# Nanobody replacements against a *Rhizocola hellebori* protein

The target was a bacterial transcriptional activator domain-containing protein from *Rhizocola hellebori*.

Target sequence: MDAEELGHALASNFHDDLLPELADEDWLCNEAEWFRQLRLHALESLSERLTHAGWFGAAVDVAMRAVRVDPFRESAHQTLIQAYLAEGNQLAAQRQYQSYRDILHREMGLQPTDRLTQLLAAA

Starting nanobody (numbered sequentially, as is the target): QVQLQESGGGLVQPGGSLRLSCAASGSTSSINAMGWYRQVPGKERELVATILSDGTTGFADSARGRFTISRGNAKNTVYLQMNNLKPEDTAVYYCWSRGTDSGTERTWGQGTQVTVSS

Structure prediction before any mutation:
Amino acid sequence: MDAEELGHALASNFHDDLLPELADEDWLCNEAEWFRQLRLHALESLSERLTHAGWFGAAVDVAMRAVRVDPFRESAHQTLIQAYLAEGNQLAAQRQYQSYRDILHREMGLQPTDRLTQLLAAA
Amino acid sequence: QVQLQESGGGLVQPGGSLRLSCAASGSTSSINAMGWYRQVPGKERELVATILSDGTTGFADSARGRFTISRGNAKNTVYLQMNNLKPEDTAVYYCWSRGTDSGTERTWGQGTQVTVSS
């Protein structure tokens, strides 16, 4: 299984949530949240490994899946930005930062942490 | 499923204050953000304030400096303290919540009317 197939398999294997009407709702929601966090961490870790291996297209695709799962998760955007920077695509990295900043401000009234601006400045 | 119950709306004079409350019940363990939106008739809903599970707060420009958001002793209750109210703050105020993998989707309360007029 190549890295792209592994990324798709991980995303697919963690896609379905537990059926809430069959169990204690609080317990079931805790387990579903744990699976969601595991899925997000797995996608980010896979993208980081693909970036280090030089498979930038796959790294970007996997990180974009993490962003789609939770568009307000800064570490997902950081992972995607790192993949863009590693392939030398500074324009895409900057656009991704601006997109995240804009949605975070509009939908949540928040701003990104300094980690993202430091990441872009160090590149 | 999450259910949200708002309270505290009403009529107030310009310059006055109101405190809105929102209690979340049901499957609340996945909630990682709560907050308020408002809707003036004929317009789109707009953000007012956000509070994250770690206590981080965010505000729309129109609310910054006049409104505060806080969590009650029960971690699934949030309050919006609105000070120095203006006629343009008149709207239906909706509590919202979201979980980690909701994308941009929110769960909404039924809304509470705030009217600022003399």

All structures were generated by a model, and all effects on binding were predicted from them rather than measured.

## CDR1 and CDR3 side chains

The binder replacements Ala33Tyr in CDR1 and Thr100Val in CDR3 together came out behind the starting design in the prediction. Ala33 had grazed target Met108, and Thr100 had hydrogen-bonded to target Glu33 and Gln37. The variant could not be placed reliably on the target. Tyrosine may have been too bulky, or valine may have lacked a needed hydroxyl, but the two effects were not separated. The starting design remained the baseline.

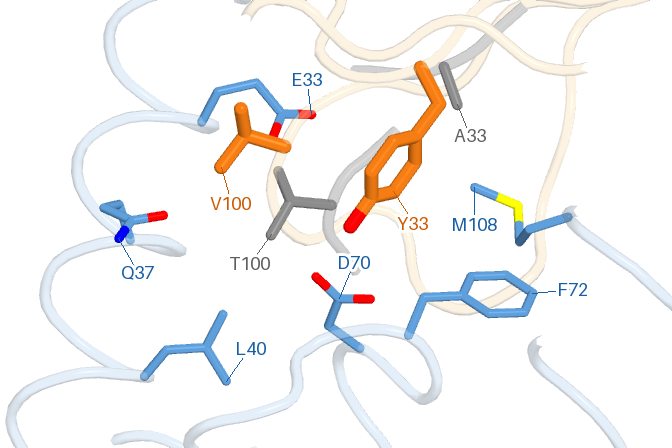
Ala33Tyr and Thr100Val near target Glu33, Gln37 and Met108, with old side chains in gray, new ones in orange and target residues in blue. Throughout, dashed lines are the polar contacts of just the one model drawn; a bond that most other predictions lack is treated as absent in the text.

Arg98Met, in CDR3, was predicted to be helpful and became the baseline. The arginine had formed a salt bridge with target Asp70 and rested against Phe72. Methionine gave up the salt bridge but lay against both Phe72 and Met108, while the pose shifted and binder Thr100 settled against target Glu33. A flexible, nonpolar chain probably suited these hydrophobic neighbours better than a charged group, which is costly to withdraw from water.

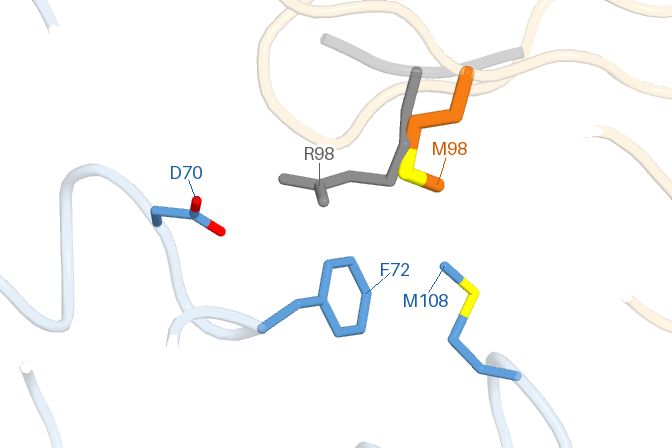
Arg98Met with target Asp70, Phe72 and Met108.

With Asn32Ile in CDR1, the variant came out behind in the prediction and was set aside. Neither side chain made a consistent contact with the target in this pose, so the contacts did not explain the result.

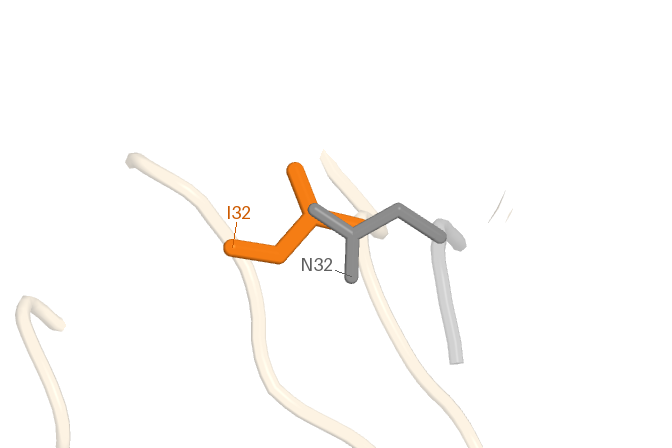
Asn32Ile, with no target residue close enough to be drawn.

## CDR2 and the target's Met108–Leu110 segment

Gly58Val, in CDR2, was predicted to be very harmful. The glycine had only brushed target Met108, Gly109 and Leu110, yet with valine the model found no dependable binding arrangement. Glycine may have mattered because it allowed this segment to approach closely, or because it permitted a backbone shape that a branched residue disfavors.

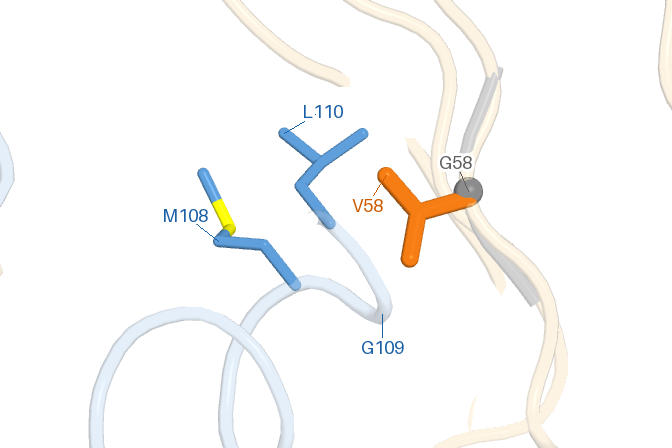
Gly58Val laid onto the baseline pose, beside target Met108, Gly109 and Leu110.

Gly58Leu combined with Gly103Gln in CDR3 came out far behind in the prediction. Binder Gly103 had made no lasting target contact, whereas Gly58 lay along target Met108–Leu110. The variant's placement was uncertain. The valine result pointed toward position 58, although this pair alone could not assign the cause.

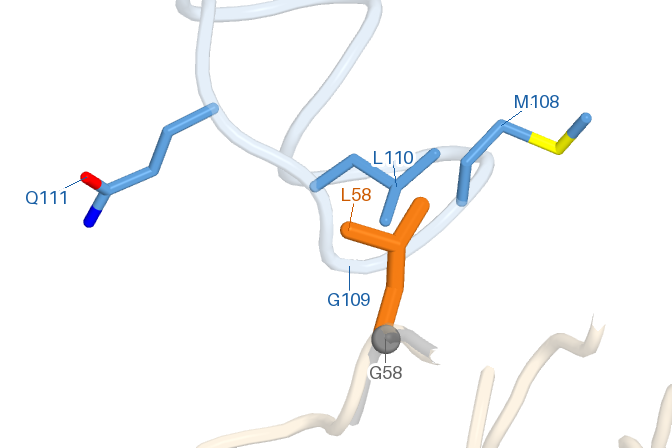
Gly58Leu laid onto the baseline pose, near target Met108, Gly109, Leu110 and Gln111.

The prediction for Gly58Glu put it far behind the baseline. Glycine's light contact with target Met108–Leu110 again gave way to a complex that could not be modelled with confidence. Since charged and nonpolar residues fared alike, the difficulty seemed to lie in having a sizeable side chain here, whatever its polarity.

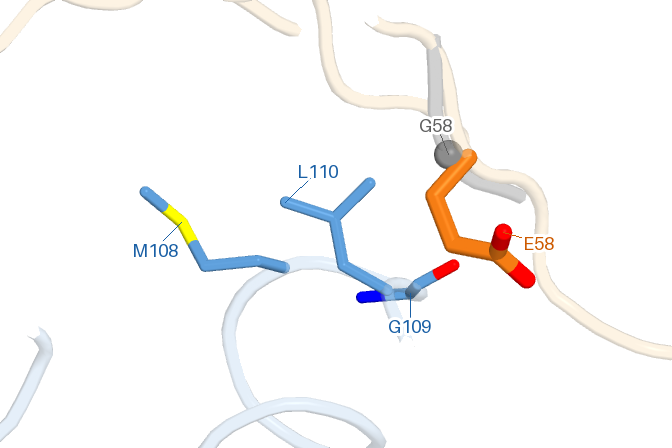
Gly58Glu laid onto the baseline pose, beside target Met108, Gly109 and Leu110.

Leu52Thr, also in CDR2, was predicted to be harmful. Leucine had nestled against target Leu110, which the shorter, more polar threonine scarcely reached. In the binder's framework, Tyr37 lost its hydrogen bond to target Glu107, and Leu47 lost contact with the same residue. Leucine's hydrophobic reach may thus have helped to seat the neighbouring part of the interface as well.

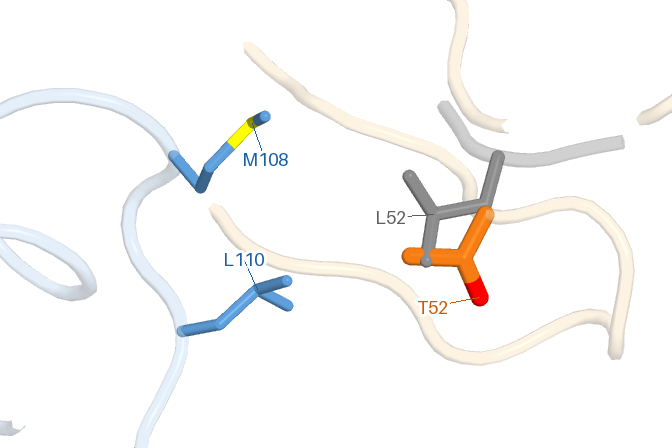
Leu52Thr with target Met108 and Leu110.

Gly58Leu on its own came out far behind in the prediction. With leucine in place of the glycine beside target Met108–Leu110, no trustworthy pose emerged. This replacement was therefore sufficient to account for the earlier result with Gly103Gln, whose own effect remained unknown. The baseline still differed from the start only by Arg98Met.

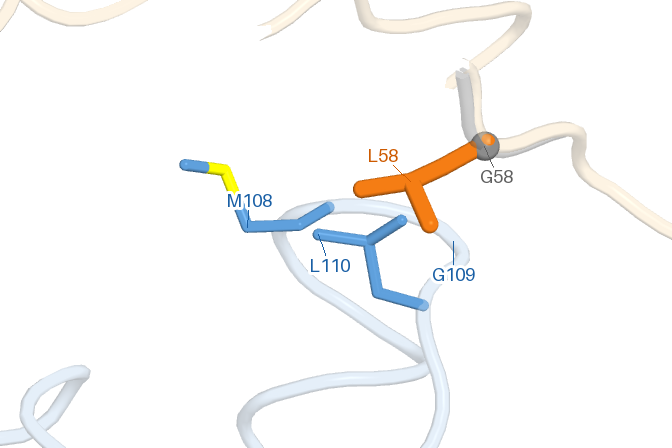
Gly58Leu laid onto the baseline pose, next to target Met108, Gly109 and Leu110.

## Around target Glu25 and Glu107

Thr28Ile in CDR1 and Arg106Lys in CDR3 together came out ahead in the prediction, and both entered the baseline. Thr28 had had no regular partner, whereas isoleucine leaned against target Glu25. Lysine preserved the arginine's salt bridge to target Glu107 but not its hydrogen bond to that residue's backbone. The nanobody also took up a different pose, so later variants started from an altered set of contacts. The gain could not be credited to either replacement alone.

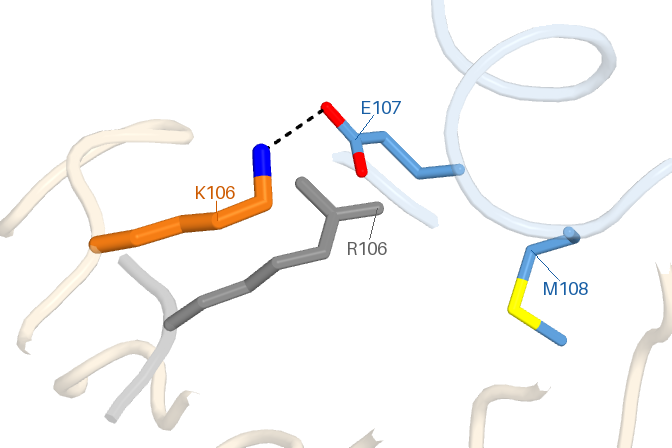
Arg106Lys with target Glu107 and Met108.

Thr50Gly, in CDR2, was predicted to be helpful and was carried forward. Threonine had hydrogen-bonded to the backbone of target Glu107 and pressed against Met108, while glycine made only marginal contact with either. Elsewhere, binder Asn32 met target Asp70, binder Ala33 met target Phe72, and binder Tyr37 gained a hydrogen bond to the backbone of target Arg106. Hydrogen bonds from binder Ser53 to target Glu33 and from binder Arg64 to the target Gly109 backbone were lost. Removing the side chain may have let the surfaces fit more closely, outweighing those losses.

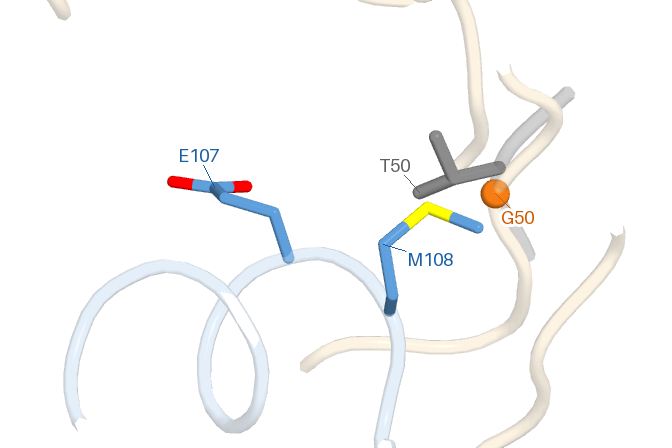
Thr50Gly with target Glu107 and Met108.

Met98Trp was predicted to be harmless but no improvement, and methionine was retained. In this pose methionine lay against target Phe72 and Glu107, and the larger tryptophan also reached Pro71 and Ile103. However, binder Asp101 lost its backbone hydrogen bond and packing with target Val69, and binder Thr104 parted from target Pro71. The ring's extra contact was apparently offset by a poorer fit of the rest of CDR3.

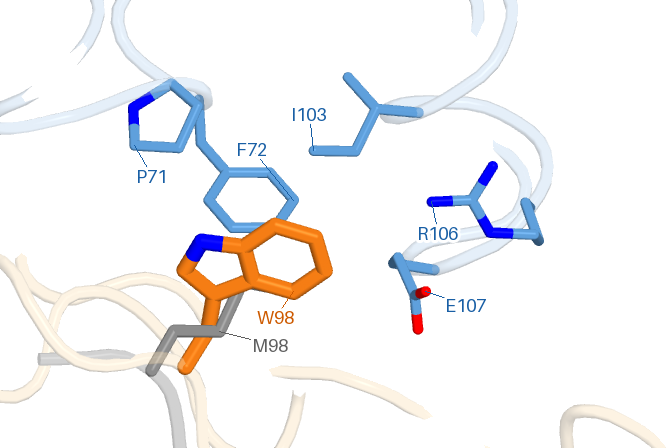
Met98Trp among target Pro71, Phe72, Ile103, Arg106 and Glu107.

## The CDR loops along target Arg68–Phe72 and Glu107–Met108

Phe59Leu in CDR2 with Thr104Lys in CDR3 came out level with the baseline in the prediction, and neither was adopted. Phe59 had shared a backbone hydrogen bond with target Met108, which leucine only skimmed. Lysine traded threonine's packing against target Pro71 and Ile103 for a backbone hydrogen bond with target Arg106. Binder Thr100 moved against target Val69, while binder Asp101 lost its contacts there and its salt bridge to target Arg39. These changes may have roughly cancelled, but the individual effects were unresolved.

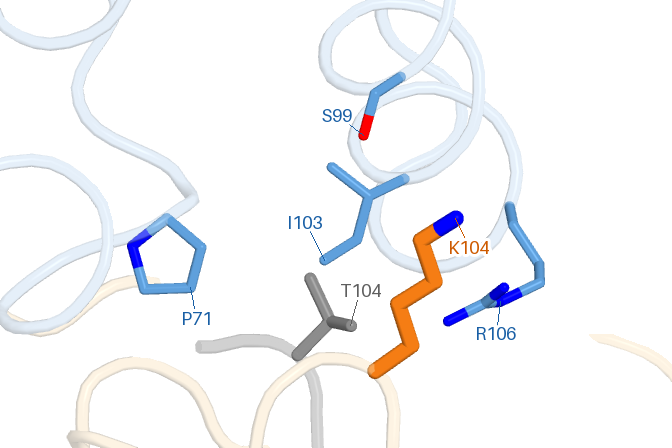
Thr104Lys near target Pro71, Ile103 and Arg106.

Ser102Lys, in CDR3, made no appreciable difference to the prediction and was not kept. Serine and lysine both lay at the fringe of target Arg68, although neighbouring binder Asp101 gained a salt bridge to that arginine. Position 102 was probably exposed enough for a long, positive side chain to avoid the like charge.

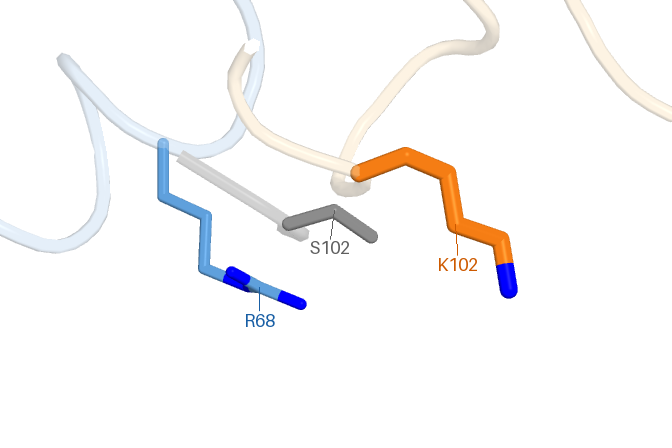
Ser102Lys beside target Arg68.

On the current baseline, Gly58Val was predicted to be very harmful. Glycine still lay just within reach of target Met108 and Leu110, and valine again left the nanobody without a well-defined position. The apparent need for glycine had thus survived both the change of pose and the extra room at binder position 50.

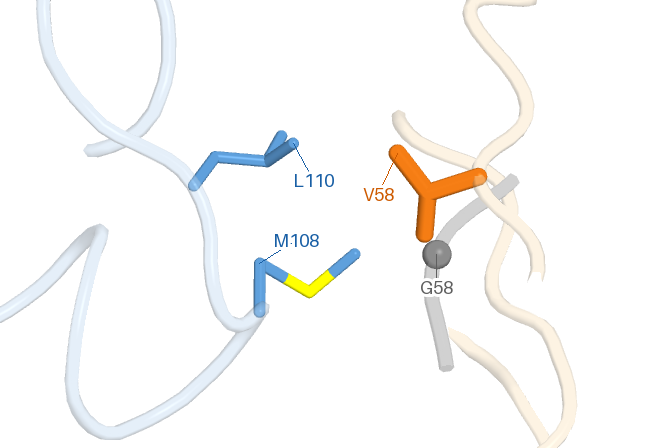
Gly58Val laid onto the baseline pose, beside target Met108 and Leu110.

Trp96Tyr, at the base of CDR3, came out behind in the prediction. Tryptophan had rested against target Glu107, whereas tyrosine hydrogen-bonded to its backbone. Binder Asn32 gained contact with target Phe72, and binder Thr100 with target Val69, but binder Asp101 and Thr104 lost their hold on target Val69 and Pro71, respectively. The new hydrogen bond seemed a poor substitute for the broad face of tryptophan, which stayed in the baseline.

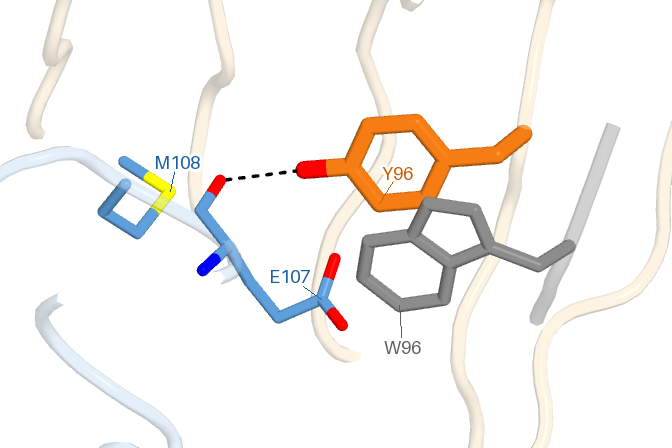
Trp96Tyr with target Glu107 and Met108.

The prediction for Gly103Pro in CDR3 was about level with the baseline, which kept its glycine. Gly103 had formed a backbone hydrogen bond with target Arg68. Proline, which has no amide hydrogen to donate, made only glancing contact with Arg68 and Pro71. Binder Asp101 lost its links to target Arg39 and Val69, while binder Thr100 came to lie against Val69. This stretch of CDR3 appeared able to rearrange at little net cost.

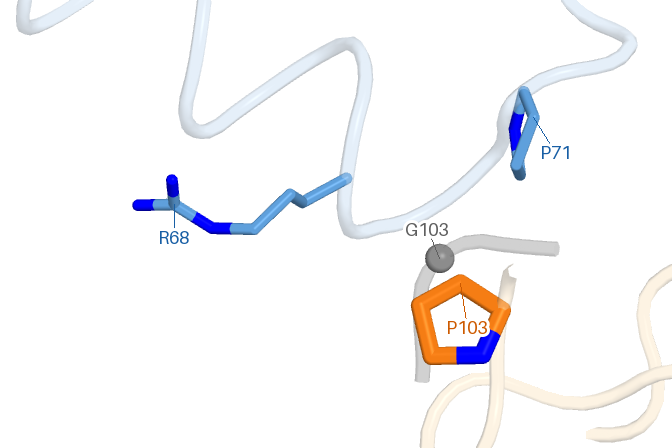
Gly103Pro near target Arg68 and Pro71.

Asn32Ile, made on the current baseline, came out ahead in the prediction and was adopted. Asparagine had by now been hydrogen-bonding to target Arg36 and the Val69 backbone and touching Asp70. Isoleucine instead fitted against target Arg36, Pro71 and Phe72. Binder Ser29 gained a backbone hydrogen bond with target Arg36, which binder Ser53 released, and binder Asp101 left target Val69 to pair with the backbone of Arg68. The same replacement had been predicted to be harmful when position 32 had no steady partner. The likely difference was that the intervening replacements had brought it against a surface where a hydrophobic side chain could be buried.

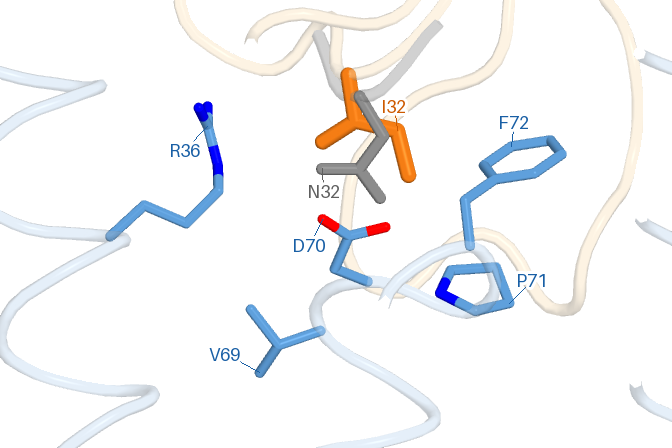
Asn32Ile among target Arg36, Val69, Asp70, Pro71 and Phe72.

Thr100Phe and Asp101Tyr, both in CDR3, were together predicted to be harmful and were not kept. Phenylalanine lay against target Val69 but lacked threonine's hydrogen bond to its backbone. Tyrosine retained the backbone pairing with target Arg68, hydrogen-bonded to Arg39 and rested against Arg39, Arg68 and Val69, but it could not reproduce aspartate's salt bridges to the arginines. The pose shifted, separating binder Ile32 from target Arg36 and binder Thr104 from target Pro71. Aromatic bulk seemed less suited to this basic patch than the small polar and acidic pair, although neither replacement was tested alone.

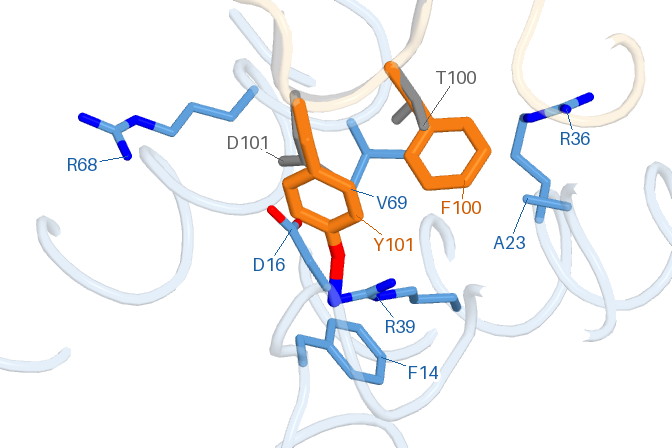
Thr100Phe and Asp101Tyr, with the old binder laid onto the new pose, near target Arg36, Arg39, Arg68 and Val69.

## The assembled interface

The best design carried Thr28Ile, Asn32Ile, Thr50Gly, Arg98Met and Arg106Lys. It came out far ahead of the starting nanobody in the prediction, and its interface was modelled with confidence.

Final sequence: QVQLQESGGGLVQPGGSLRLSCAASGSISSIIAMGWYRQVPGKERELVAGILSDGTTGFADSARGRFTISRGNAKNTVYLQMNNLKPEDTAVYYCWSMGTDSGTEKTWGQGTQVTVSS

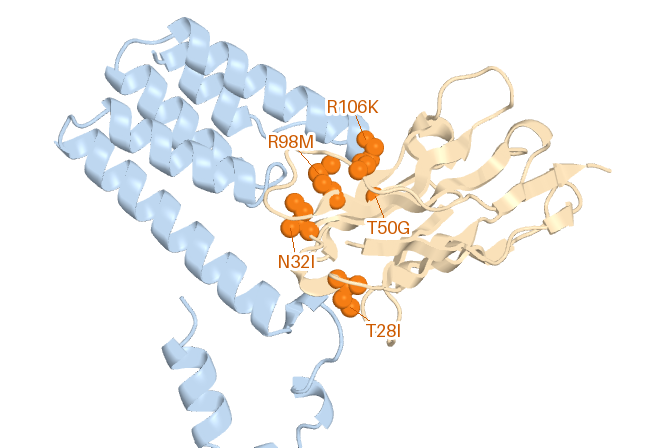
The final complex, with the target in pale blue, the binder in pale orange and side chains that differ from the start as orange spheres.

The predictions favored nonpolar side chains around target Pro71, Phe72, Ile103 and Met108. Binder Ile32, Ala33, Leu52 and Met98 surrounded Phe72, while Leu47 and Leu52 covered Met108 and Thr104 lay against Pro71 and Ile103. Isoleucine at 32 helped only once that position faced the target, and tryptophan at 98 offered no advantage over methionine. In a separate patch, binder Ile31, Met34 and Asn76 met target Trp27, although these positions were never varied. Ile28 was not among the final contacts, and its own contribution remained uncertain.

The favored design also matched key target charges. Target Glu107 received a salt bridge from binder Lys106, despite the like charge of nearby target Arg106, along with a hydrogen bond from Tyr37 and packing from Trp96. Target Arg39 and Arg68 paired with the acidic binder Asp101, while the adjacent Thr100 hydrogen-bonded to the backbone of target Val69. Binder Phe59 and Arg64 hydrogen-bonded to the target backbone at Met108 and Gly109. Binder positions 102 and 103 tolerated lysine and proline, respectively, without predicted gain.

Beside target Glu107–Leu110, the predictions favored leaving room, with glycine at binder position 50 and especially at 58, where valine, leucine and glutamate were all strongly disfavored. They also argued against shrinking Leu52 to threonine or Trp96 to tyrosine, against combining Ala33Tyr with Thr100Val, and against making positions 100 and 101 both aromatic.